The target is a bacterial tetratricopeptide repeat protein.

Target sequence: MKIWIMIALVFGFSLTSHAYTNTQPVPRDQAMTYIIKYSGSTTNAGKEKVLNQFDTLIRQHPDDIALRQLYSDLLIVDTRYDKAITQLNIINQDTQVPSLKLMECMLTERIKLPHNICYRDVISLFEKNNLKDFNYLLALHLGESPDFELHKKNWLETHTLSDEQKKVIALNPRALVNTYYP

Starting minibinder sequence: SLAELIIALQIAARYLAGRDPELARRIEEALQEFARTGDEESFLEKIREIADDNDPLDFIKEEIDEL

This is the structural model for those sequences.
């Protein structure tokens, strides 16, 4: 039961973090080929070869943010969190999408780097955009904001949290990152 | 998108490997078969079957329907 709830939230979080990217057809088709090849690889060497090919594609299309986001996602699948942070940092300089910045902050914590400023900055980014969705509530929780309990209470008066969402915000915030990024 | 679905399924399989290894294997086998054959329809049907057998994965069915 708990394991399924975490899988549902990780899946939903990843999907909502991709809402605002543009992709050109030809590099997107090539990126799809690499994602499929990665799925079919049975060895770490085969997976690394595909990741290196994808890196070359990124260098060929350095301004394609949607393509770069797919590469970041595949790096996360391969648990290359340091490289994924590098890609997300590039994305977030240009896009200022709060959910993508939150992902960068969570990965930064996952590899045990200083993250307090990152969470404070992403909370401000959500507020500047007047974006007060579940990802904002998650950011308040992870950042240990004093506003978390008040915002959770106000949210529940006007919105419904799924059983999965309720369990995530009830967990110790320092345990969440390892659940999202094992 | 299909790319995002494949990525999400790989994450799920990794998470499940220590907790429900048979389900993780079913997901991984579906992904590997799709990589071998390129048969998107068979892949999506297999993933839907896996999701039907495991109610907490119902959100995957919504993603498939958007494809």
């Amino acid at each position: 039961m708990k394991i399924w709830i975490m899988i549902a939230l990780v899946f939903g979080f990843s999907l909502t973090s991709h809402a605002y990217t543009n992709t050109q057809p030809v590099p997107r088709d090539q990126a799809m080929t690499y994602i499929i090849k990665y799925s079919g690889s049975t060895t770490n060497a085969g997976k690394e070869k595909v990741l290196n090919q994808f890196d070359t594609l990124i260098r060929q299309h350095p301004d394609d943010i949607a393509l770069r986001q797919l590469y970041s996602d595949l790096l996360i699948v391969d648990t290359r969190y340091d490289k994924a942070i590098t890609q997300l940092n590039i994305i977030n300089q240009d896009t200022q999408v709060p959910s993508l910045k939150l992902m960068e902050c969570m990965l930064t914590e996952r590899i045990k780097l200083p993250h307090n400023i990152c969470y404070r900055d992403v909370i401000s980014l959500f507020e500047k955009n007047n974006l007060k969705d579940f990802n904002y509530l998650l950011a308040l929780h992870l950042g240990e904001s004093p506003d978390f309990e008040l915002h959770k209470k106000n949210w529940l008066e006007t919105h419904t949290l799924s059983d999965e969402q309720k369990k995530v915000i009830a967990l110790n915030p320092r345990a969440l990152v390892n659940t999202y990024y094992p | 998108s299909l790319a995002e679905l494949i990525i999400a399924l790989q994450i799920a399989a990794r998470y499940l490997a220590g907790r429900d290894p048979e389900l993780a294997r079913r997901i991984e086998e579906a992904l590997q078969e799709f990589a071998r054959t390129g048969d998107e329809e068979s892949f999506l049907e297999k993933i839907r079957e896996i999701a039907d057998d495991n109610d907490p994965l119902d959100f995957i069915k919504e993603e498939i329907d958007e494809l």

Every structure and binding effect described here is inferred by computation, not observed in an experiment.

The first design makes the edit I11R and comes out far ahead of the starting sequence in the prediction. In the binder's first helix, Ile11 rested only against the target's Val77. Arg11 keeps that contact, reaches the target's Val10, Ile76 and Tyr181, and hydrogen-bonds to the backbone of Tyr180. Arginine offers a long aliphatic stem for packing and a polar tip for bonding, which probably explains the gain, even though the binder's Gln10 loses its hydrogen bond to the target's Ser39. This design becomes the parent, the one on which further edits are made.

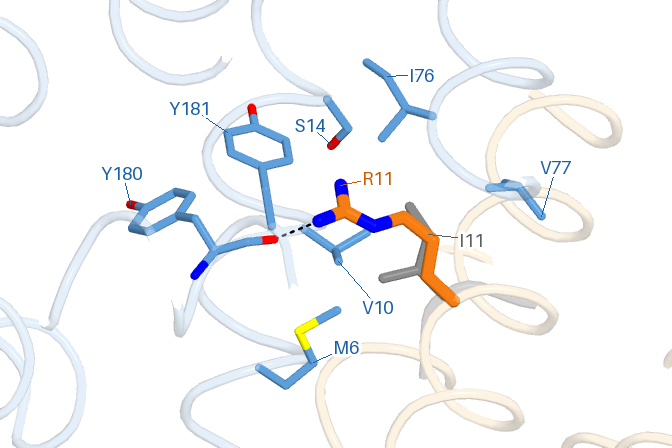
I11R, with the old side chain in gray, the new one in orange and the target in blue, including Val10, Ile76, Val77, Tyr180 and Tyr181. Each close-up shows one of several predicted models, with close polar atoms joined by dashes; the description keeps to bonds found in a majority of the models.

With L23I, in the binder's second helix, computed binding is essentially unchanged. The parent's Leu23 has no consistent partner, whereas Ile23 meets the target's Trp4. Meanwhile the binder's Leu16 loses the target's Ile3, so one hydrophobic contact may simply offset another. The parent stays.

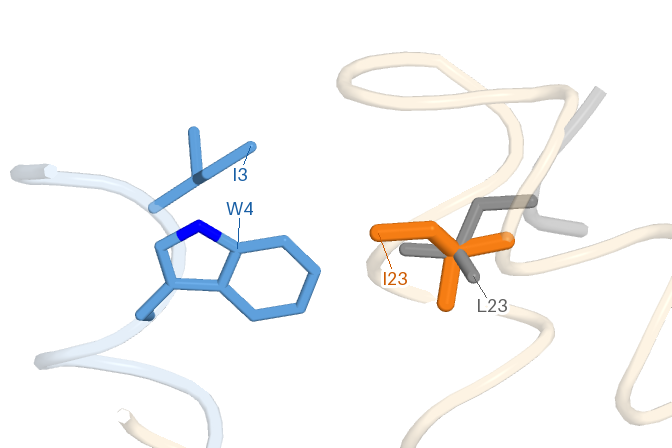
L23I beside the target's Ile3 and Trp4.

S1W gives a poorer predicted binder. Ser1, at the binder's amino terminus, made no lasting contact, and the much larger tryptophan only grazes the target's His18 and Arg28. Elsewhere the binder's Leu16 gains the target's Trp4, but its Leu57 and Ile60 come away from the target's Ile7 and Phe11. The ring seems to find too little surface to make up for those losses, and the edit is dropped.

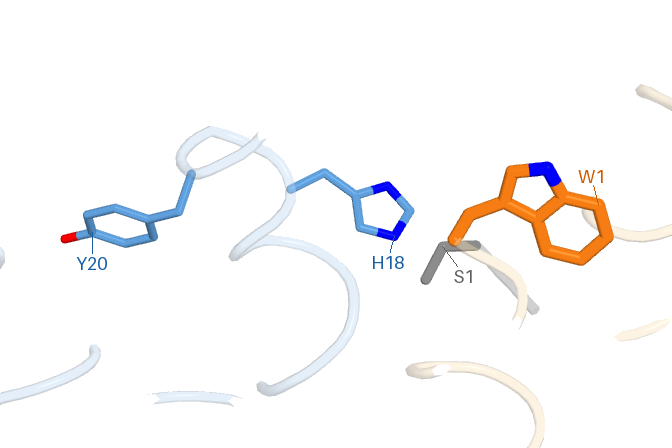
S1W with the target's His18 and Tyr20.

The design combining R11P and P56V is predicted to bind more weakly than the parent. Pro11 retains only the target's Val77, giving up arginine's wider packing and its bond to Tyr180. In a binder loop, Val56 lies against the target's Ile3 where Pro56 met Trp4, and the whole binder shifts position. Losing arginine and placing proline in a helix are likely costs, although the two edits cannot be judged separately. Neither is kept.

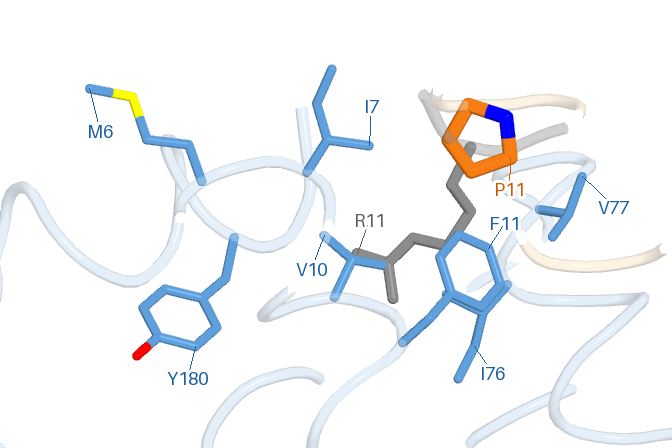
R11P among target residues including Val10, Phe11, Ile76, Val77 and Tyr180.

Computed binding goes up with L16Y and E63M together. In the first helix, Leu16 lay against the target's Ile3, while Tyr16 only brushes Trp4. In the fourth helix, Glu63 sat against the target's Phe11, and Met63 meets Leu15 instead. The binder's Arg11 also picks up Phe11, though some packing is lost elsewhere. Replacing a charge with a flexible, nonpolar side chain plausibly suits this greasy stretch of the target, but either edit could be responsible. Both pass into the new parent.

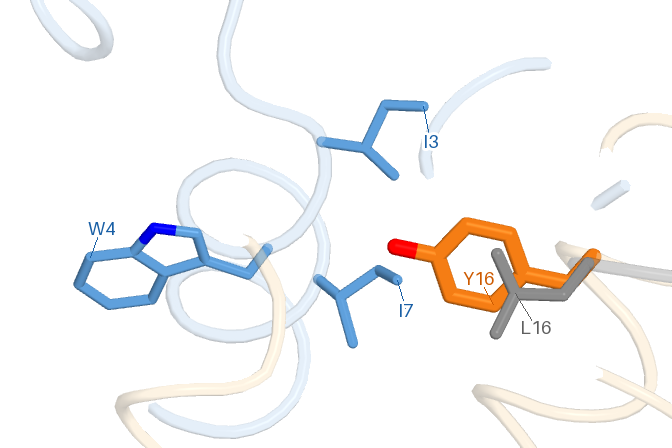
L16Y near the target's Ile3, Trp4 and Ile7.

The next design, Q10H, comes out ahead in the prediction. In this parent, Gln10 of the first helix touches the target's Tyr38, Ser39 and Val77 and hydrogen-bonds to Ser39. His10 does all the same things, so its partners alone do not explain the gain, though a rigid ring may fit them more snugly. Nearby, the binder's Ala35 gains Ser39, and its Arg14 escapes the like charge of the target's Lys47 while losing a bond to the Val77 backbone. His10 is carried forward.

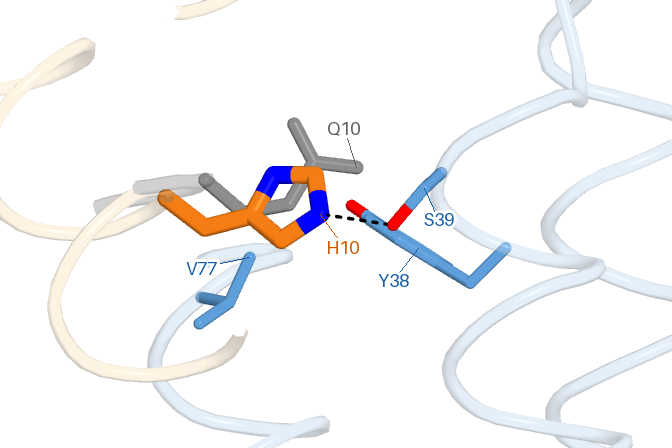
Q10H with the target's Tyr38, Ser39 and Val77.

Pairing I6P with F34L sends computed binding down. Both positions keep their partners: residue 6 in the first helix stays on the target's Ile35, and residue 34 in the second stays on Ile36. The contacts therefore offer little explanation. Proline lacks the backbone hydrogen that a helix needs, and leucine covers less surface than phenylalanine, so either could contribute. The parent is retained.

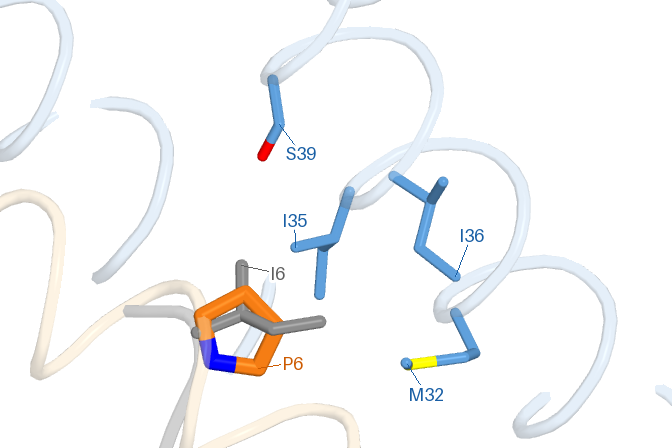
I6P facing the target's Met32, Ile35, Ile36 and Ser39.

E66K leaves predicted binding about where it was. Glu66, near the end of the fourth helix, only skims the target's Lys2 and Trp4, and Lys66 has no regular contact. That even a charge reversal matters so little suggests this position lies outside the working interface. The edit is not adopted.

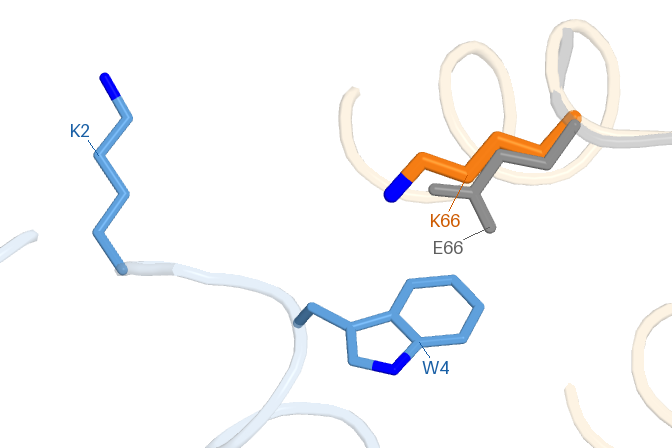
E66K near the target's Lys2 and Trp4.

With E62D, the design is neither a better nor a poorer predicted binder. Glu62, also in the fourth helix, has only glancing contact with the target's Ile3 and Trp4, and the shorter aspartate falls out of reach. There was apparently little to lose, and the parent stands.

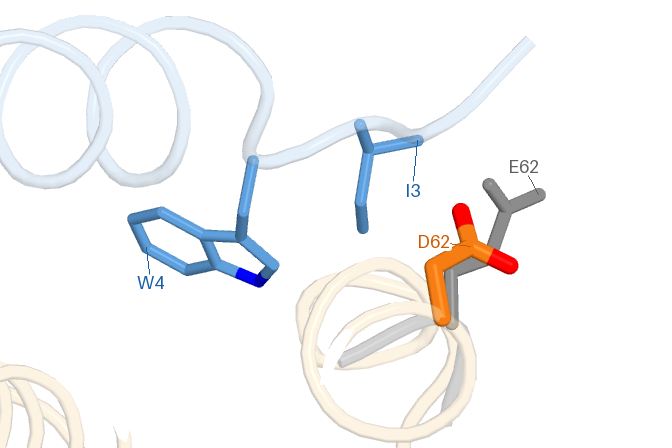
E62D near the target's Ile3 and Trp4.

L31F comes out level with the parent in the prediction. Leu31, in the second helix, hardly reaches the target's Ser39, while phenylalanine settles against it. The binder repositions, bringing its Gln32 onto the target's Thr42 but taking its Ala3 off Met32 and its Ala35 off Ser39. The extra bulk appears to redistribute packing without improving it, so Leu31 remains.

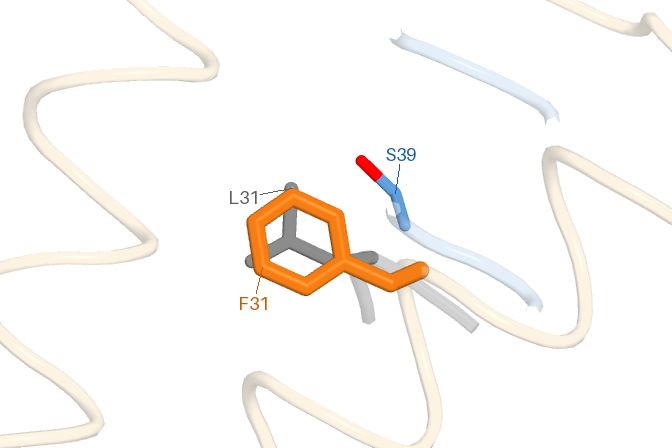
L31F beside the target's Ser39.

Computed binding holds steady with Y15M. In the first helix, Tyr15 covers the target's Val10 and Phe11, and methionine keeps only Phe11. The binder's Ala12 also loses Phe11, while its Arg14 regains the bond to the target's Val77 backbone. An aromatic ring seems dispensable here when another hydrophobic side chain replaces it, but the parent keeps Tyr15.

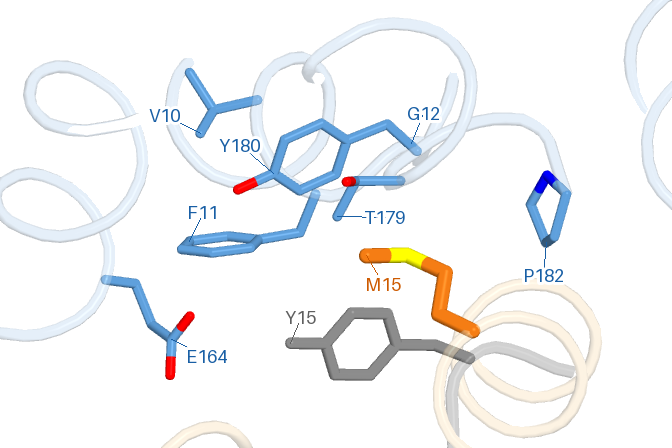
Y15M with target residues including Val10, Phe11 and Glu164.

E4D makes no real difference to predicted binding. Glu4, early in the first helix, leans on the target's Leu15. Aspartate gives this up and sits close to the target's Asp73, another negative charge. A new hydrogen bond from the binder's Tyr15 to the target's Glu164 may balance those drawbacks. The edit is left out.

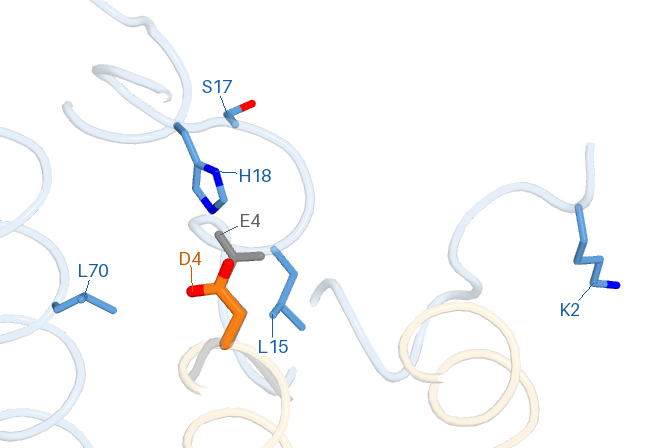
E4D with the target's Lys2, Leu15, Ser17, His18 and Leu70.

The design carrying I6V is predicted to bind about as tightly as the parent. Valine, a slightly smaller branched side chain, still rests on the target's Ile35. The binder's Ile7 joins it there, while its Ala3 loses the target's Met32. This surface appears to accept either isoleucine or valine, and the parent is unchanged.

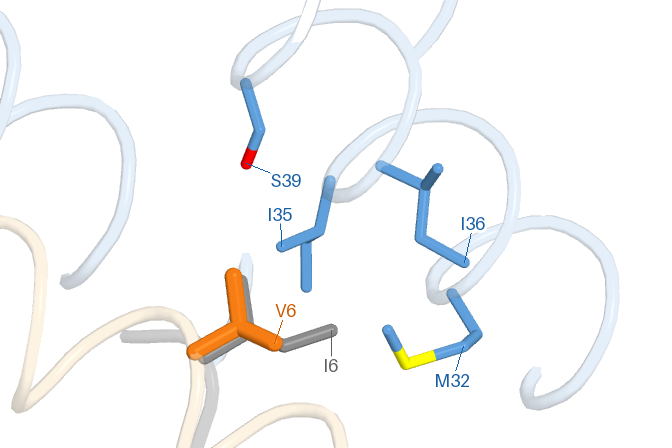
I6V facing the target's Met32, Ile35, Ile36 and Ser39.

For L31Q, computed binding stays much the same. Like leucine, glutamine makes only faint contact with the target's Ser39, and the binder's Arg14 recovers its bond to the Val77 backbone. With aliphatic, aromatic and polar residues faring alike, position 31 looks peripheral. The parent again stays.

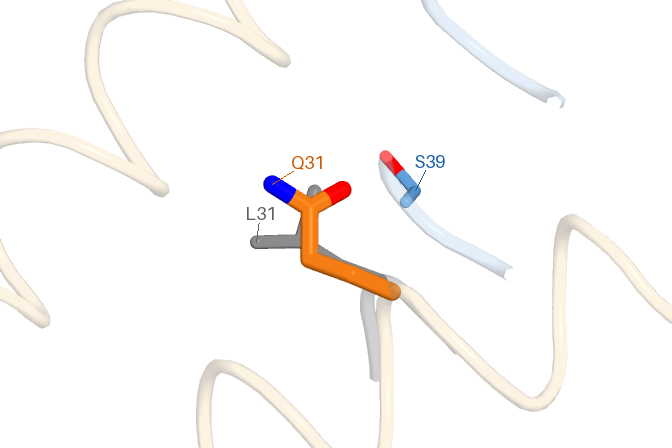
L31Q beside the target's Ser39.

The design with A35R and F59L falls far behind in the prediction. In the second helix, Ala35 fitted against the target's Ile36 and Ser39. Arg35 leaves Ser39, touches Ile36, Lys37 and Gly40, and hydrogen-bonds to the Ile36 backbone. In the fourth helix, Phe59 spanned the target's Trp4, Ile7 and Phe11, and Leu59 holds none of them. Uncovering that hydrophobic patch is a likely cause, but a bulky positive residue beside Lys37 may also hurt, and the effects cannot be separated. Both edits are discarded.

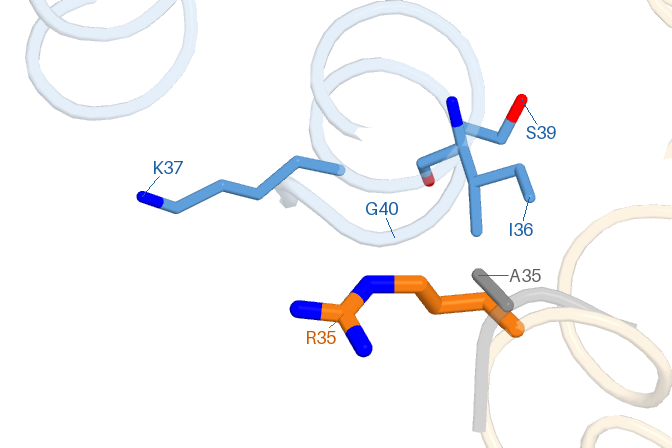
A35R with the target's Ile36, Lys37, Ser39 and Gly40.

The best design overall carries Q10H, I11R, L16Y and E63M, and is predicted to bind far more tightly than the starting sequence, with a confidently modelled interface.

Final sequence: SLAELIIALHRAARYYAGRDPELARRIEEALQEFARTGDEESFLEKIREIADDNDPLDFIKEMIDEL

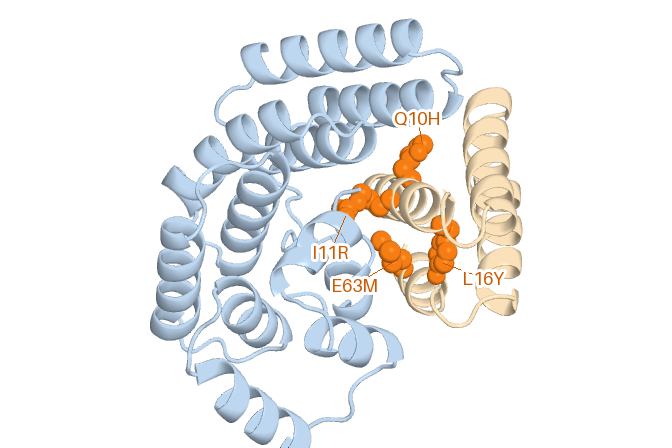
The final complex, with the target in pale blue, the binder in pale orange and the side chains that differ from the start as orange spheres.

The predictions favor a binder whose first helix carries the center of the interface. The clearest preference is at position 11, for arginine, which in the final model packs against the target's Phe11, Ile76, Val77 and Tyr181 and bonds to the backbones of Phe11 and Tyr180. At position 10, histidine is favored over glutamine against the target's Tyr38, Ser39 and Val77. The neighboring Ile7 of the binder rests on the target's Asp73, Leu74 and Val77.

On either side, the predictions favor mostly nonpolar cover. The binder's Phe59 spans the target's Trp4, Ile7 and Phe11, and position 15 accepts tyrosine or methionine against Phe11. Tyr16 and Met63, supported only as a pair, end up on the target's Phe11 and Trp4 respectively. Across the interface, isoleucine or valine at position 6 suits the target's Ile35, while the binder's Phe34 and small Ala35 cover Ile36.

The computed results argue against tryptophan at the amino terminus and, with less certainty because the edits came in pairs, against proline in the first helix, smaller side chains at 34 and 59, and arginine at 35. The substitutions tried at binder positions 4, 23, 31, 62 and 66 leave predicted binding about the same, so these appear to offer more freedom.